The target is a DUF3006 domain-containing protein from Bacillota.

Target sequence: MTYIVDRIEGRLAVCEKEDGSFVDIPLDELPFGVKAGDVLSVKDNVINLDKVATKERKEKMNEIMKDMWE

Starting nanobody, numbered sequentially rather than by an antibody scheme: QVQLQESGGGLVQAGGSLRLSCAASGSEGIIDIMGWYRQAPGKEREQVAGITIDGDTIYADSVKGRFTISRDNDTVYLQMNSLKPEDTAVYYCAAITMRRARKGGILSYWGQGTQVTVSS

A model of the two together, with the target as the first chain:
């Protein structure tokens, strides 16, 4: 399953789950450098940065920003 | 349902500055993109600036170097410097969500607009 990082608040990452609900995850449990917009993969209680999904989501956001705003 | 509230418009002399703000409320999900459009009387609405949740920006050529978009969570700002009479318009805040629901979807939301008037 995947989470998307909404924001960093202090020592917590506020993340959106696939069902649209939010969960706070201590930064101690996350890879270093996690930031807003990052996609996290959650498997067997291990949380990793999904670099491929993060890049794909970023590219989609930029396409939408260029196309829908023109 | 996302509600957008603009503020910061007004009357200013050419060469002056204004800072627009727009706060989003009522969202149950991530707002992926926020930005500003403007519409002058008798003209088509045009994009001014946009910003993604991870900080990428886009600007209209007519405002590059004069306007700066920034974002703090679900609040977006537009710093407008070196204002010209041709910047006179109603400025609209916009927000875009990339829903992750069963089929996914792109939803856009618009504010009511705030008037910016630049006198020569």
């Amino acid at each position: 399953m995947t989470y998307i990082v909404d924001r960093i608040e202090g020592r917590l990452a506020v993340c959106e789950k696939e069902d649209g609900s939010f969960v706070d995850i201590p930064l101690d449990e996350l890879p270093f450098g996690v930031k807003a917009g990052d996609v996290l993969s959650v498997k067997d209680n291990v949380i990793n940065l999904d670099k491929v999904a993060t890049k794909e989501r970023k590219e989609k956001m930029n396409e939408i920003m260029k196309d829908m705003w023109e | 349902q996302v509600q957008l509230q603009e503020s910061g418009g007004g009357l200013v002399q050419a060469g002056g500055s204004l800072r627009l703000s727009c706060a989003a409320s009522g969202s149950e999900g991530i707002i992926d993109i926020m930005g500003w459009y403007r519409q002058a009387p008798g003209k088509e609405r045009e994009q001014v600036a946009g910003i993604t949740i991870d900080g990428d920006t886009i600007y209209a050529d007519s405002v590059k170097g004069r306007f700066t978009i920034s974002r703090d969570n679900d609040t977006v700002y537009l710093q407008m410097n070196s204002l010209k009479p041709e910047d006179t318009a109603v400025y609209y805040c916009a927000a875009i969500t990339m829903r992750r629901a069963r089929k996914g979807g792109i939803l856009s939301y618009w504010g009511q607009g705030t008037q910016v008037t630049v006198s020569s």

None of these binders was made or assayed, so all structures and effects on binding are predictions.

What does Glu28Arg + Ile96Val + Arg100Gly do to the starting binder? Glu28 only grazes the target, and Ile96 rests on target Ile64. Arg100 forms a salt bridge with target Glu16, hydrogen-bonds to Thr2 and the nearby backbone, and lies against Ile4 and Glu18.

Result: The mutant underperforms in silico, and the starting design remains the baseline. Arg28 reaches target Phe22 and Val96 meets target Met68, but Gly100 keeps almost none of the arginine's contacts. Losing that network is the likeliest cost.

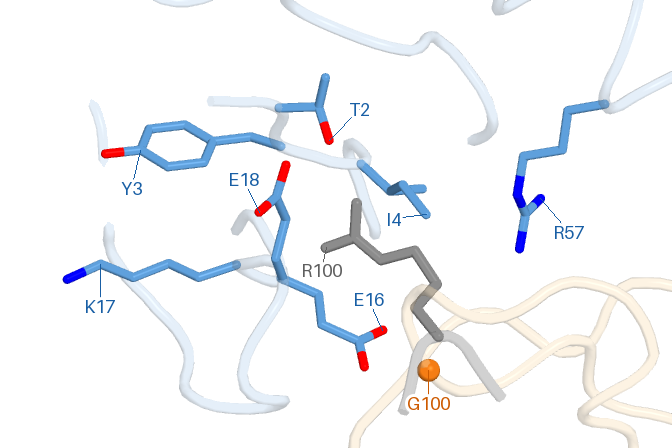
Arg100Gly near target Thr2, Ile4 and Glu16, with the old side chain gray, the new residue orange and target residues blue. Each close-up shows one of several predicted models, with close polar atoms joined by dashes; a bond that most other predictions lack is treated as absent in the text.

How does Ile96Val + Ala101Gly fare? Both positions are in CDR3, where Ile96 touches target Ile64 and Ala101 has no lasting contact.

Result: This pair is expected to enhance affinity and becomes the baseline. Val96 sits against target Met68, while Gly101 still has no steady partner. A better fit for the smaller valine or a more flexible loop could explain the gain.

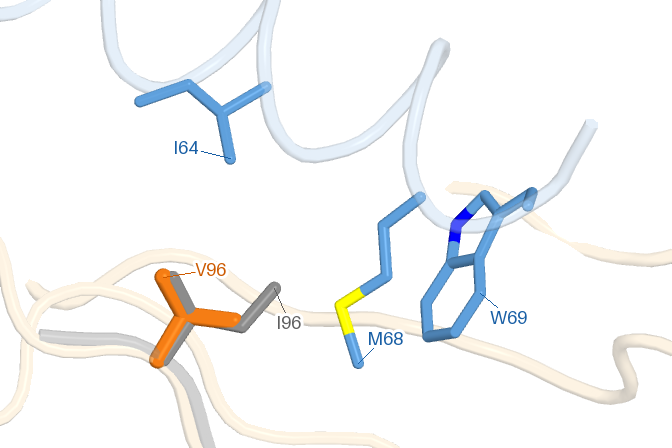
Ile96Val with target Ile64, Met68 and Trp69.

What happens with Gly50Arg? This CDR2 glycine lies just within reach of target Met65 and Trp69.

Result: The mutation is predicted to be damaging and is dropped. Arg50 contacts both target residues and hydrogen-bonds to the Met65 backbone. Those additions may not repay the cost of placing a bulky, charged group in hydrophobic surroundings.

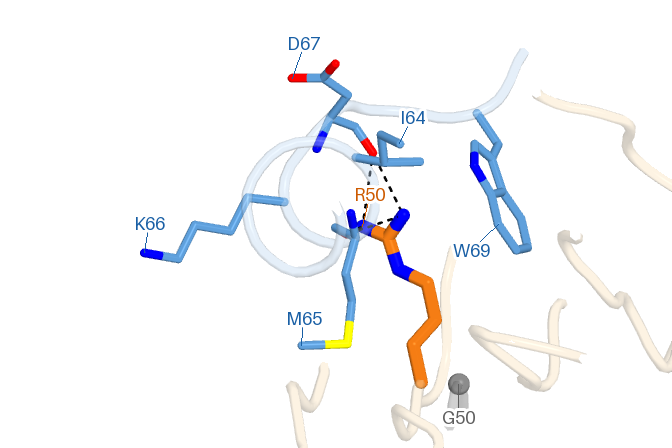
Gly50Arg with target Met65 and Trp69.

What is the effect of Asp56Thr? In CDR2, Asp56 makes a salt bridge with target Lys58 and a hydrogen bond with Asn62.

Result: Threonine is predicted to be tolerated, with no clear gain, so the baseline stays. Thr56 gives up both interactions and only brushes the target helix, suggesting that they contribute little overall.

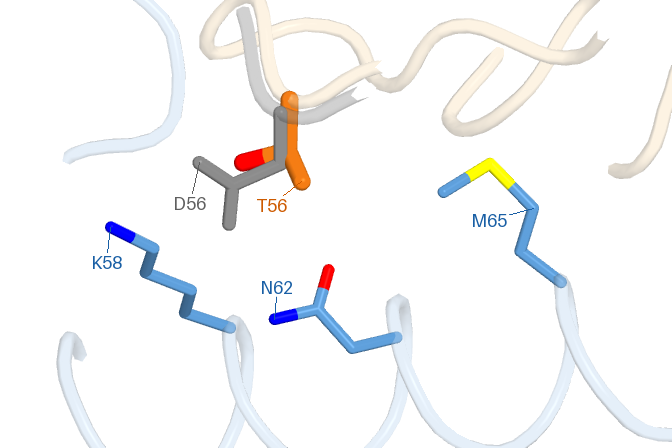
Asp56Thr with target Lys58, Asn62 and Met65.

And Asp54Ile? This neighboring CDR2 aspartate also forms a salt bridge with target Lys58.

Result: The mutant outperforms the baseline in silico and replaces it. Ile54 nestles against target Gly37, Lys58 and Met61, and binder Ile53 gains contact with target Ala36, although binder Arg100 loses its salt bridge. Covering nonpolar surface here is probably worth more than an ion pair that competes with water.

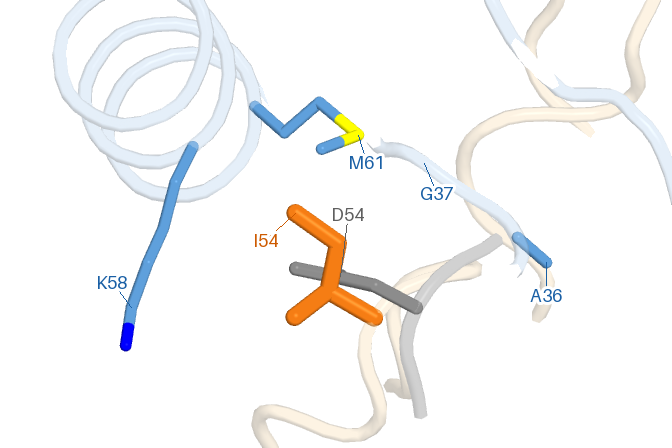
Asp54Ile with target Ala36, Gly37, Lys58 and Met61.

What follows from Ile30Lys + Ile53Phe + Met98Asp? Ile30 in CDR1 touches target Ile4, Asp6, Glu16 and Phe22, and Ile53 touches target Asp6, Ala36 and Met61. Met98 in CDR3 lies along target Arg57, Lys60 and Ile64.

Result: Affinity is expected to fall sharply, and the set is discarded. Lys30 pairs with target Glu16 but approaches the like-charged Arg57. Phe53 loses target Ala36 and Met61, while Asp98 forms salt bridges with target Arg57 and Lys60 but leaves Ile64. The new ion pairs apparently cannot replace the lost hydrophobic contact.

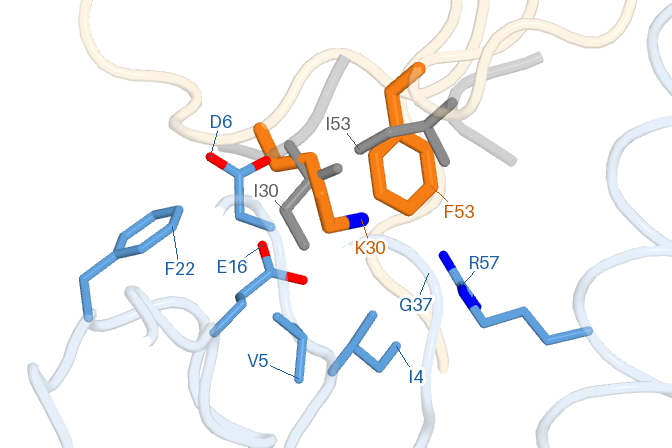
Ile30Lys + Ile53Phe with target Asp6, Glu16, Gly37 and Arg57.

How does Glu28Arg behave alone? In the baseline, this CDR1 glutamate makes only glancing contact with target Phe22.

Result: It underperforms in silico and is not kept. Arg28 engages the target no more than glutamate did, and binder Ile30 loses its contact with target Phe22, which may reflect a disturbed loop.

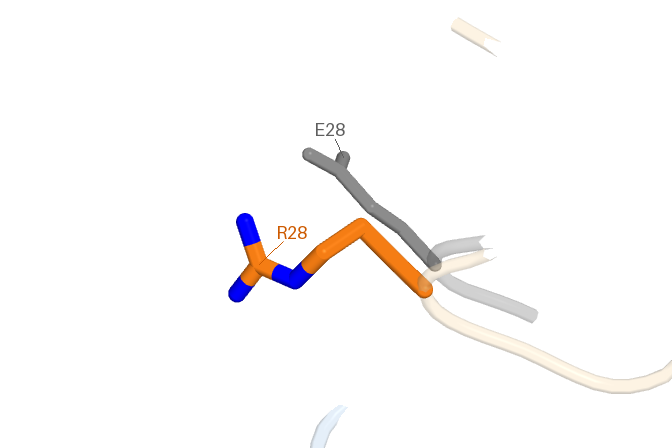
Glu28Arg, with no target residue close enough to be drawn.

What about Gly50Ser + Thr57Ile? Both CDR2 residues sit at the fringe of target Met65.

Result: The pair is expected to reduce affinity, so the baseline holds. Ser50 meets target Met65, and Ile57 has no stable contact. Together with Gly50Arg, this hints that position 50 prefers no side chain, though Thr57Ile could also be responsible.

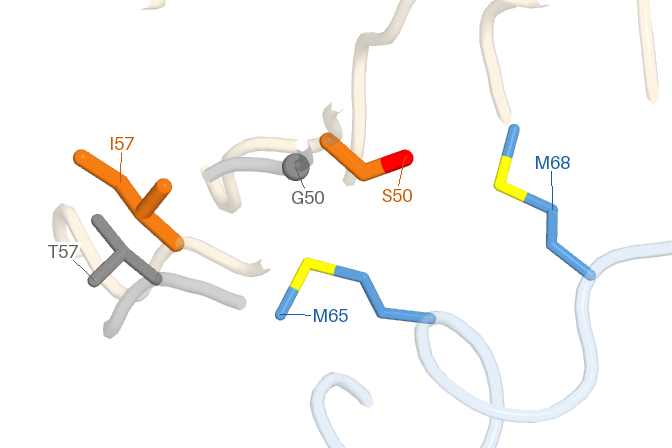
Gly50Ser + Thr57Ile with target Met65 and Met68.

How does Asp56Gln + Arg100Tyr compare? Asp56 bonds with target Lys58 and Asn62. Arg100 covers target Ile4 and Glu16 through Glu18, hydrogen-bonding to Thr2 and the Glu16 backbone.

Result: This mutant is predicted to be severely damaging and is set aside. Gln56 hardly engages the helix, and Tyr100 keeps much of the packing but none of those hydrogen bonds. Since position 56 tolerated threonine, the lost arginine is the stronger suspect.

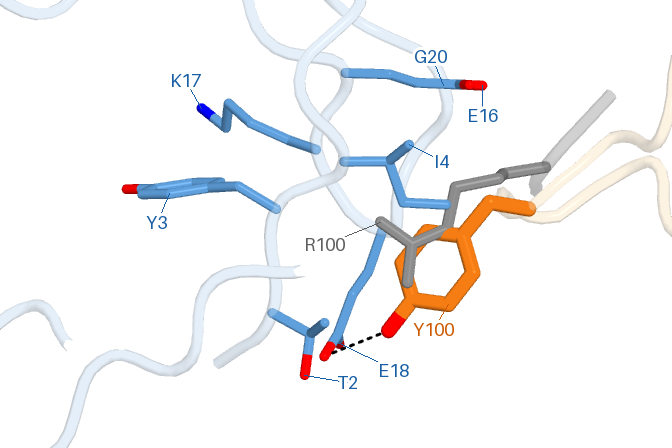
Arg100Tyr with target Thr2, Ile4, Lys17 and Glu18.

What does Arg100Trp + Ile106Lys do? Arg100 spans the target strands carrying Thr2 and Glu16, while Ile106, also in CDR3, touches target Ile64.

Result: Reduced affinity is expected, and neither mutation is retained. Trp100 covers the same patch and hydrogen-bonds to target Glu16, but the bonds to Thr2 vanish, as does a backbone bond between binder Gly101 and target Glu18. Lys106 still touches target Ile64, bringing charge beside a hydrophobic residue. Either change could be costly.

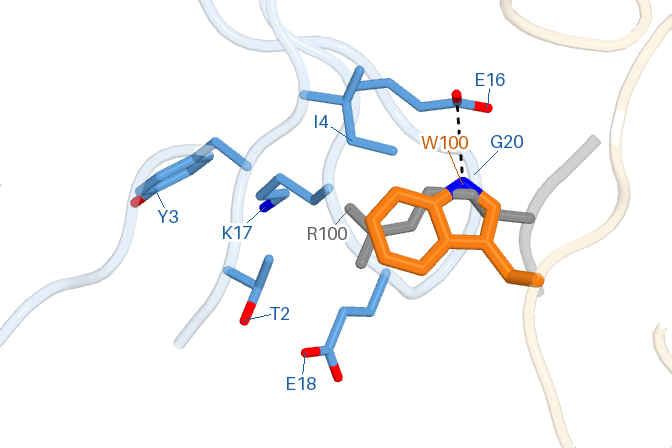
Arg100Trp with target Thr2, Ile4, Glu16 and Glu18.

What comes of Asp56Asn + Gly101His? Asp56 engages target Lys58 and Asn62, and Gly101 in this baseline shares a backbone hydrogen bond with target Glu18.

Result: The mutant underperforms by a wide margin in silico and is dropped. Asn56 keeps only the hydrogen bond to target Asn62, and His101 trades its backbone bond for contact with target Asp19. Glycine may permit a loop shape that histidine disfavors, although this pair does not isolate that effect.

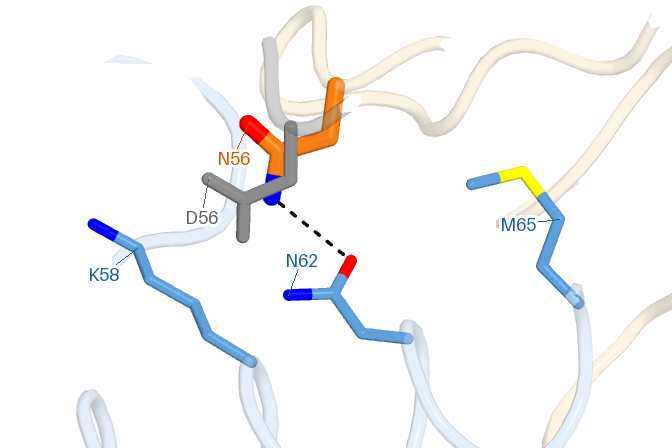
Asp56Asn with target Lys58, Asn62 and Met65.

How does the binder respond to Ile30Met + Ile51Val? Ile30 lies against target Ile4, Asp6, Glu16 and Phe22, whereas Ile51 in CDR2 just skims target Met65.

Result: Predicted affinity is essentially unchanged, and the baseline stays. Met30 shifts to target Asp6 and Gly37, with its backbone bonding to Asp6, and Val51 remains peripheral. Binder Arg99 picks up target Glu16 and Phe22, perhaps compensating for what position 30 gives up.

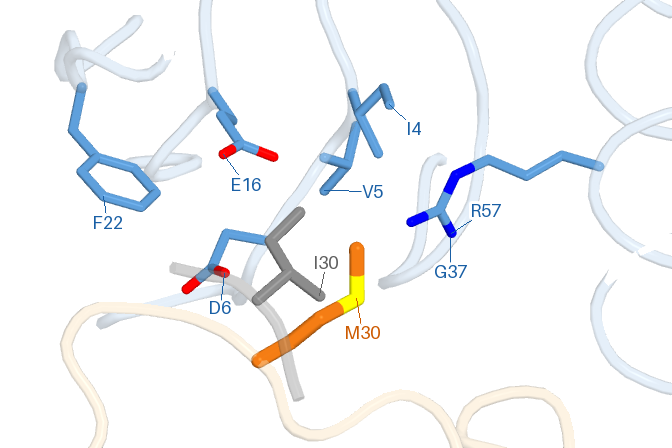
Ile30Met with target Ile4, Asp6, Glu16, Phe22 and Gly37.

What happens with Ile33Leu + Ile53Arg? Ile33 in CDR1 rests on target Met61, Ile64 and Met65, and Ile53 contacts target Asp6, Ala36 and Met61.

Result: The combination is predicted to be damaging and is not adopted. Leu33 keeps the same partners, while Arg53 exchanges its packing for a salt bridge with target Asp6. Binder Ile54 loses target Gly37, and binder Asp56 loses its salt bridge. A shifted CDR2 or leucine's different shape might account for the decline.

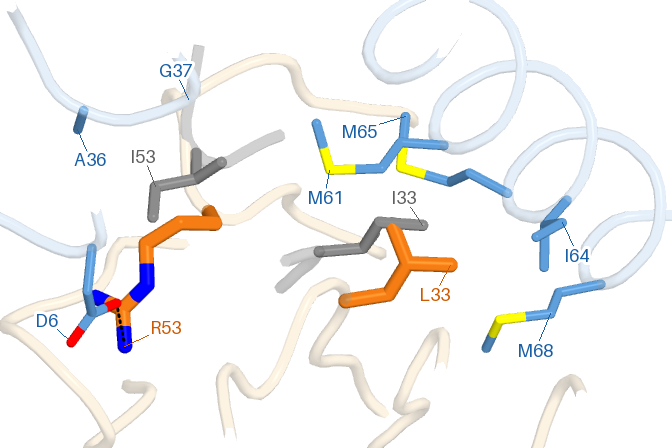
Ile33Leu + Ile53Arg with target Asp6, Met61, Ile64 and Met65.

What about Glu28Arg + Ile30Gln + Ile53Lys? Glu28 grazes target Phe22, Ile30 covers target Ile4, Asp6, Glu16 and Phe22, and Ile53 meets target Asp6, Ala36 and Met61.

Result: The trio is predicted to be advantageous and becomes the baseline. Arg28 leans on target Phe22. Lys53 forms a salt bridge and a hydrogen bond with target Asp6 while still touching Met61. The binder's Gln30 backbone and Arg99 side chain also bond to that aspartate. This convergence plausibly outweighs the lost packing, and since Glu28Arg alone underperformed, the gain seems to need the accompanying changes.

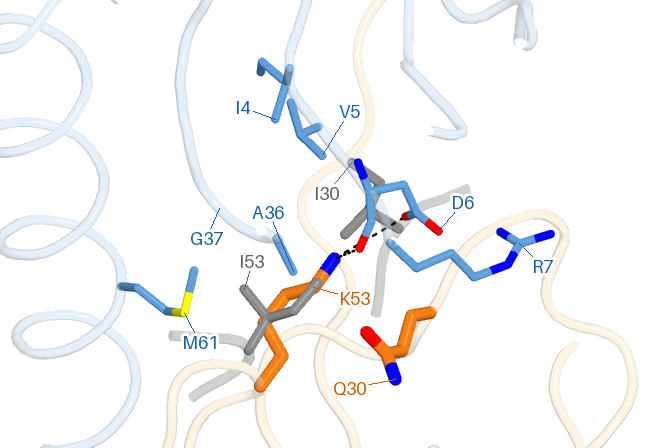
Ile30Gln + Ile53Lys with target Ile4, Asp6, Arg7 and Met61.

How does Ile33Leu + Thr52Asn + Arg99Lys fare? Ile33 now touches target Met61, Ile64, Met65 and Met68. Thr52 in CDR2 lies against target Met61 and Met65, and Arg99 in CDR3 pairs with target Asp6.

Result: It is expected to reduce affinity greatly and is discarded. Leu33 loses target Met68, Asn52 swaps target Met65 for a hydrogen bond to Asn62, and Lys99 makes no salt bridge. Binder Lys53 also loses its hydrogen bond to target Asp6. Eroding both the helix contacts and the aspartate network probably explains the large drop.

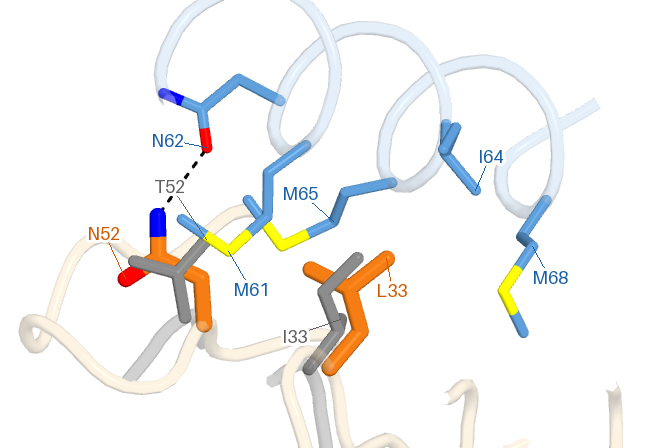
Ile33Leu + Thr52Asn with target Met61, Asn62, Met65 and Met68.

What is the effect of Arg28Asp + Gln30Ser + Arg100Phe? Arg28 touches target Phe22, the Gln30 backbone bonds to target Asp6, and Arg100 hydrogen-bonds to target Thr2 and Glu16.

Result: In silico the mutant underperforms, leaving the baseline in place. Asp28 keeps target Phe22, and Ser30 adds hydrogen bonds to target Asp6, but binder Arg99 loses its salt bridge there. Phe100 preserves packing and a bond through its backbone, yet its ring cannot supply arginine's side-chain hydrogen bonds, a likely part of the cost.

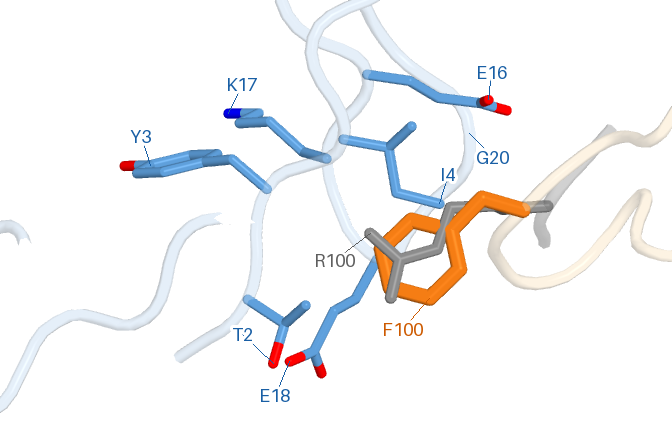
Arg100Phe with target Thr2, Ile4, Glu16 and Glu18.

And Gln30Leu + Lys53Leu + Arg100Phe? Gln30 and Lys53 both bond to target Asp6, while Arg100 stretches across the target's Thr2 and Glu16 patch.

Result: This set is predicted to be highly damaging and is not carried forward. Leu30 keeps its backbone bond and touches target Asp6 and Arg7, but binder positions 53 and 99 both lose their salt bridges. Phe100 again lacks the bonds to target Thr2. The larger drop may come from surrounding the target aspartate with leucines instead of positive partners.

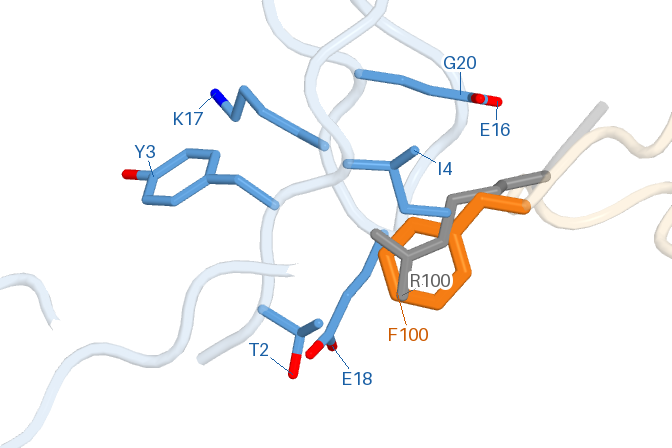
Arg100Phe with target Thr2, Ile4, Lys17 and Glu18.

What does Arg28Ile + Arg100Ala do? Arg28 rests on target Phe22, and Arg100 engages target Thr2, Ile4 and Glu16 through Glu18.

Result: A steep reduction in affinity is expected, so the baseline stands. Ile28 scarcely reaches the target, and Ala100 retains only contact with target Glu16. Binder Gln30, Arg99 and Gly101 lose their bonds too, suggesting that one or both replaced arginines help position the loops.

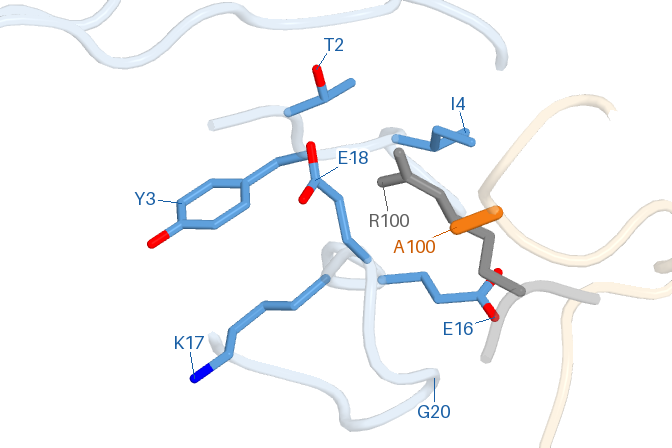
Arg100Ala with target Thr2, Ile4, Glu16 and Glu18.

How does Ala94Tyr compare? At the base of CDR3, Ala94 makes only faint contact with target Met68.

Result: Tyrosine is predicted to be tolerated without a clear benefit and is not adopted. Tyr94 settles against target Met68, while binder Tyr37 loses its hydrogen bond to the target Trp69 backbone. The two effects may cancel.

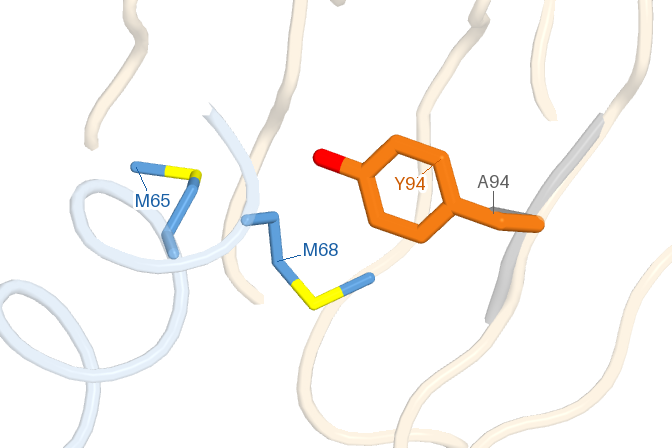
Ala94Tyr with target Met65 and Met68.

Which design is best overall? It is the last baseline, carrying Glu28Arg + Ile30Gln + Ile53Lys + Asp54Ile + Ile96Val + Ala101Gly. It far outperforms the starting nanobody in silico, and its interface is modelled with confidence.

Final sequence: QVQLQESGGGLVQAGGSLRLSCAASGSRGQIDIMGWYRQAPGKEREQVAGITKIGDTIYADSVKGRFTISRDNDTVYLQMNSLKPEDTAVYYCAAVTMRRGRKGGILSYWGQGTQVTVSS

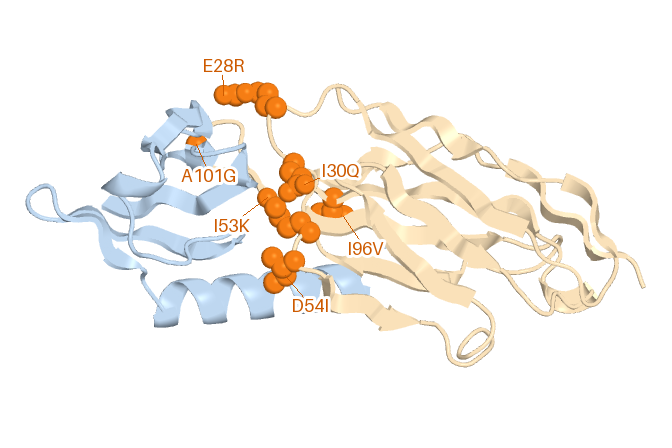
The final complex, with the target pale blue, the binder pale orange and side chains that differ from the start as orange spheres.

What does this target want from a binder? The predictions favor a largely hydrophobic surface against target Met61, Ile64, Met65, Met68 and Trp69. Binder Ile33, Thr52, Ile58, Val96, Met98 and Ile106 supply it, helped by framework Tyr37, Gln47 and Trp110. Isoleucine is preferred to aspartate at binder position 54, and binder Asp32 keeps a salt bridge with target Arg57.

On the target's strands, the predictions favor well-placed positive charges and hydrogen bonds. Binder Lys53, Arg99 and the backbone of residue 30 gather around target Asp6. Binder Arg100 both packs and hydrogen-bonds across target Thr2, Ile4 and Glu16 through Glu18, with binder Gly101 adding a backbone bond. Every mutant that replaced Arg100 underperformed, though each carried other mutations too.

The models argue against removing that arginine, leaving target Asp6 among leucines, or adding bulk at binder position 50 and, less certainly, 101. Binder positions 56 and 94 allow some variation. An extra salt bridge is no guarantee of better predicted affinity, especially when it costs hydrophobic contact.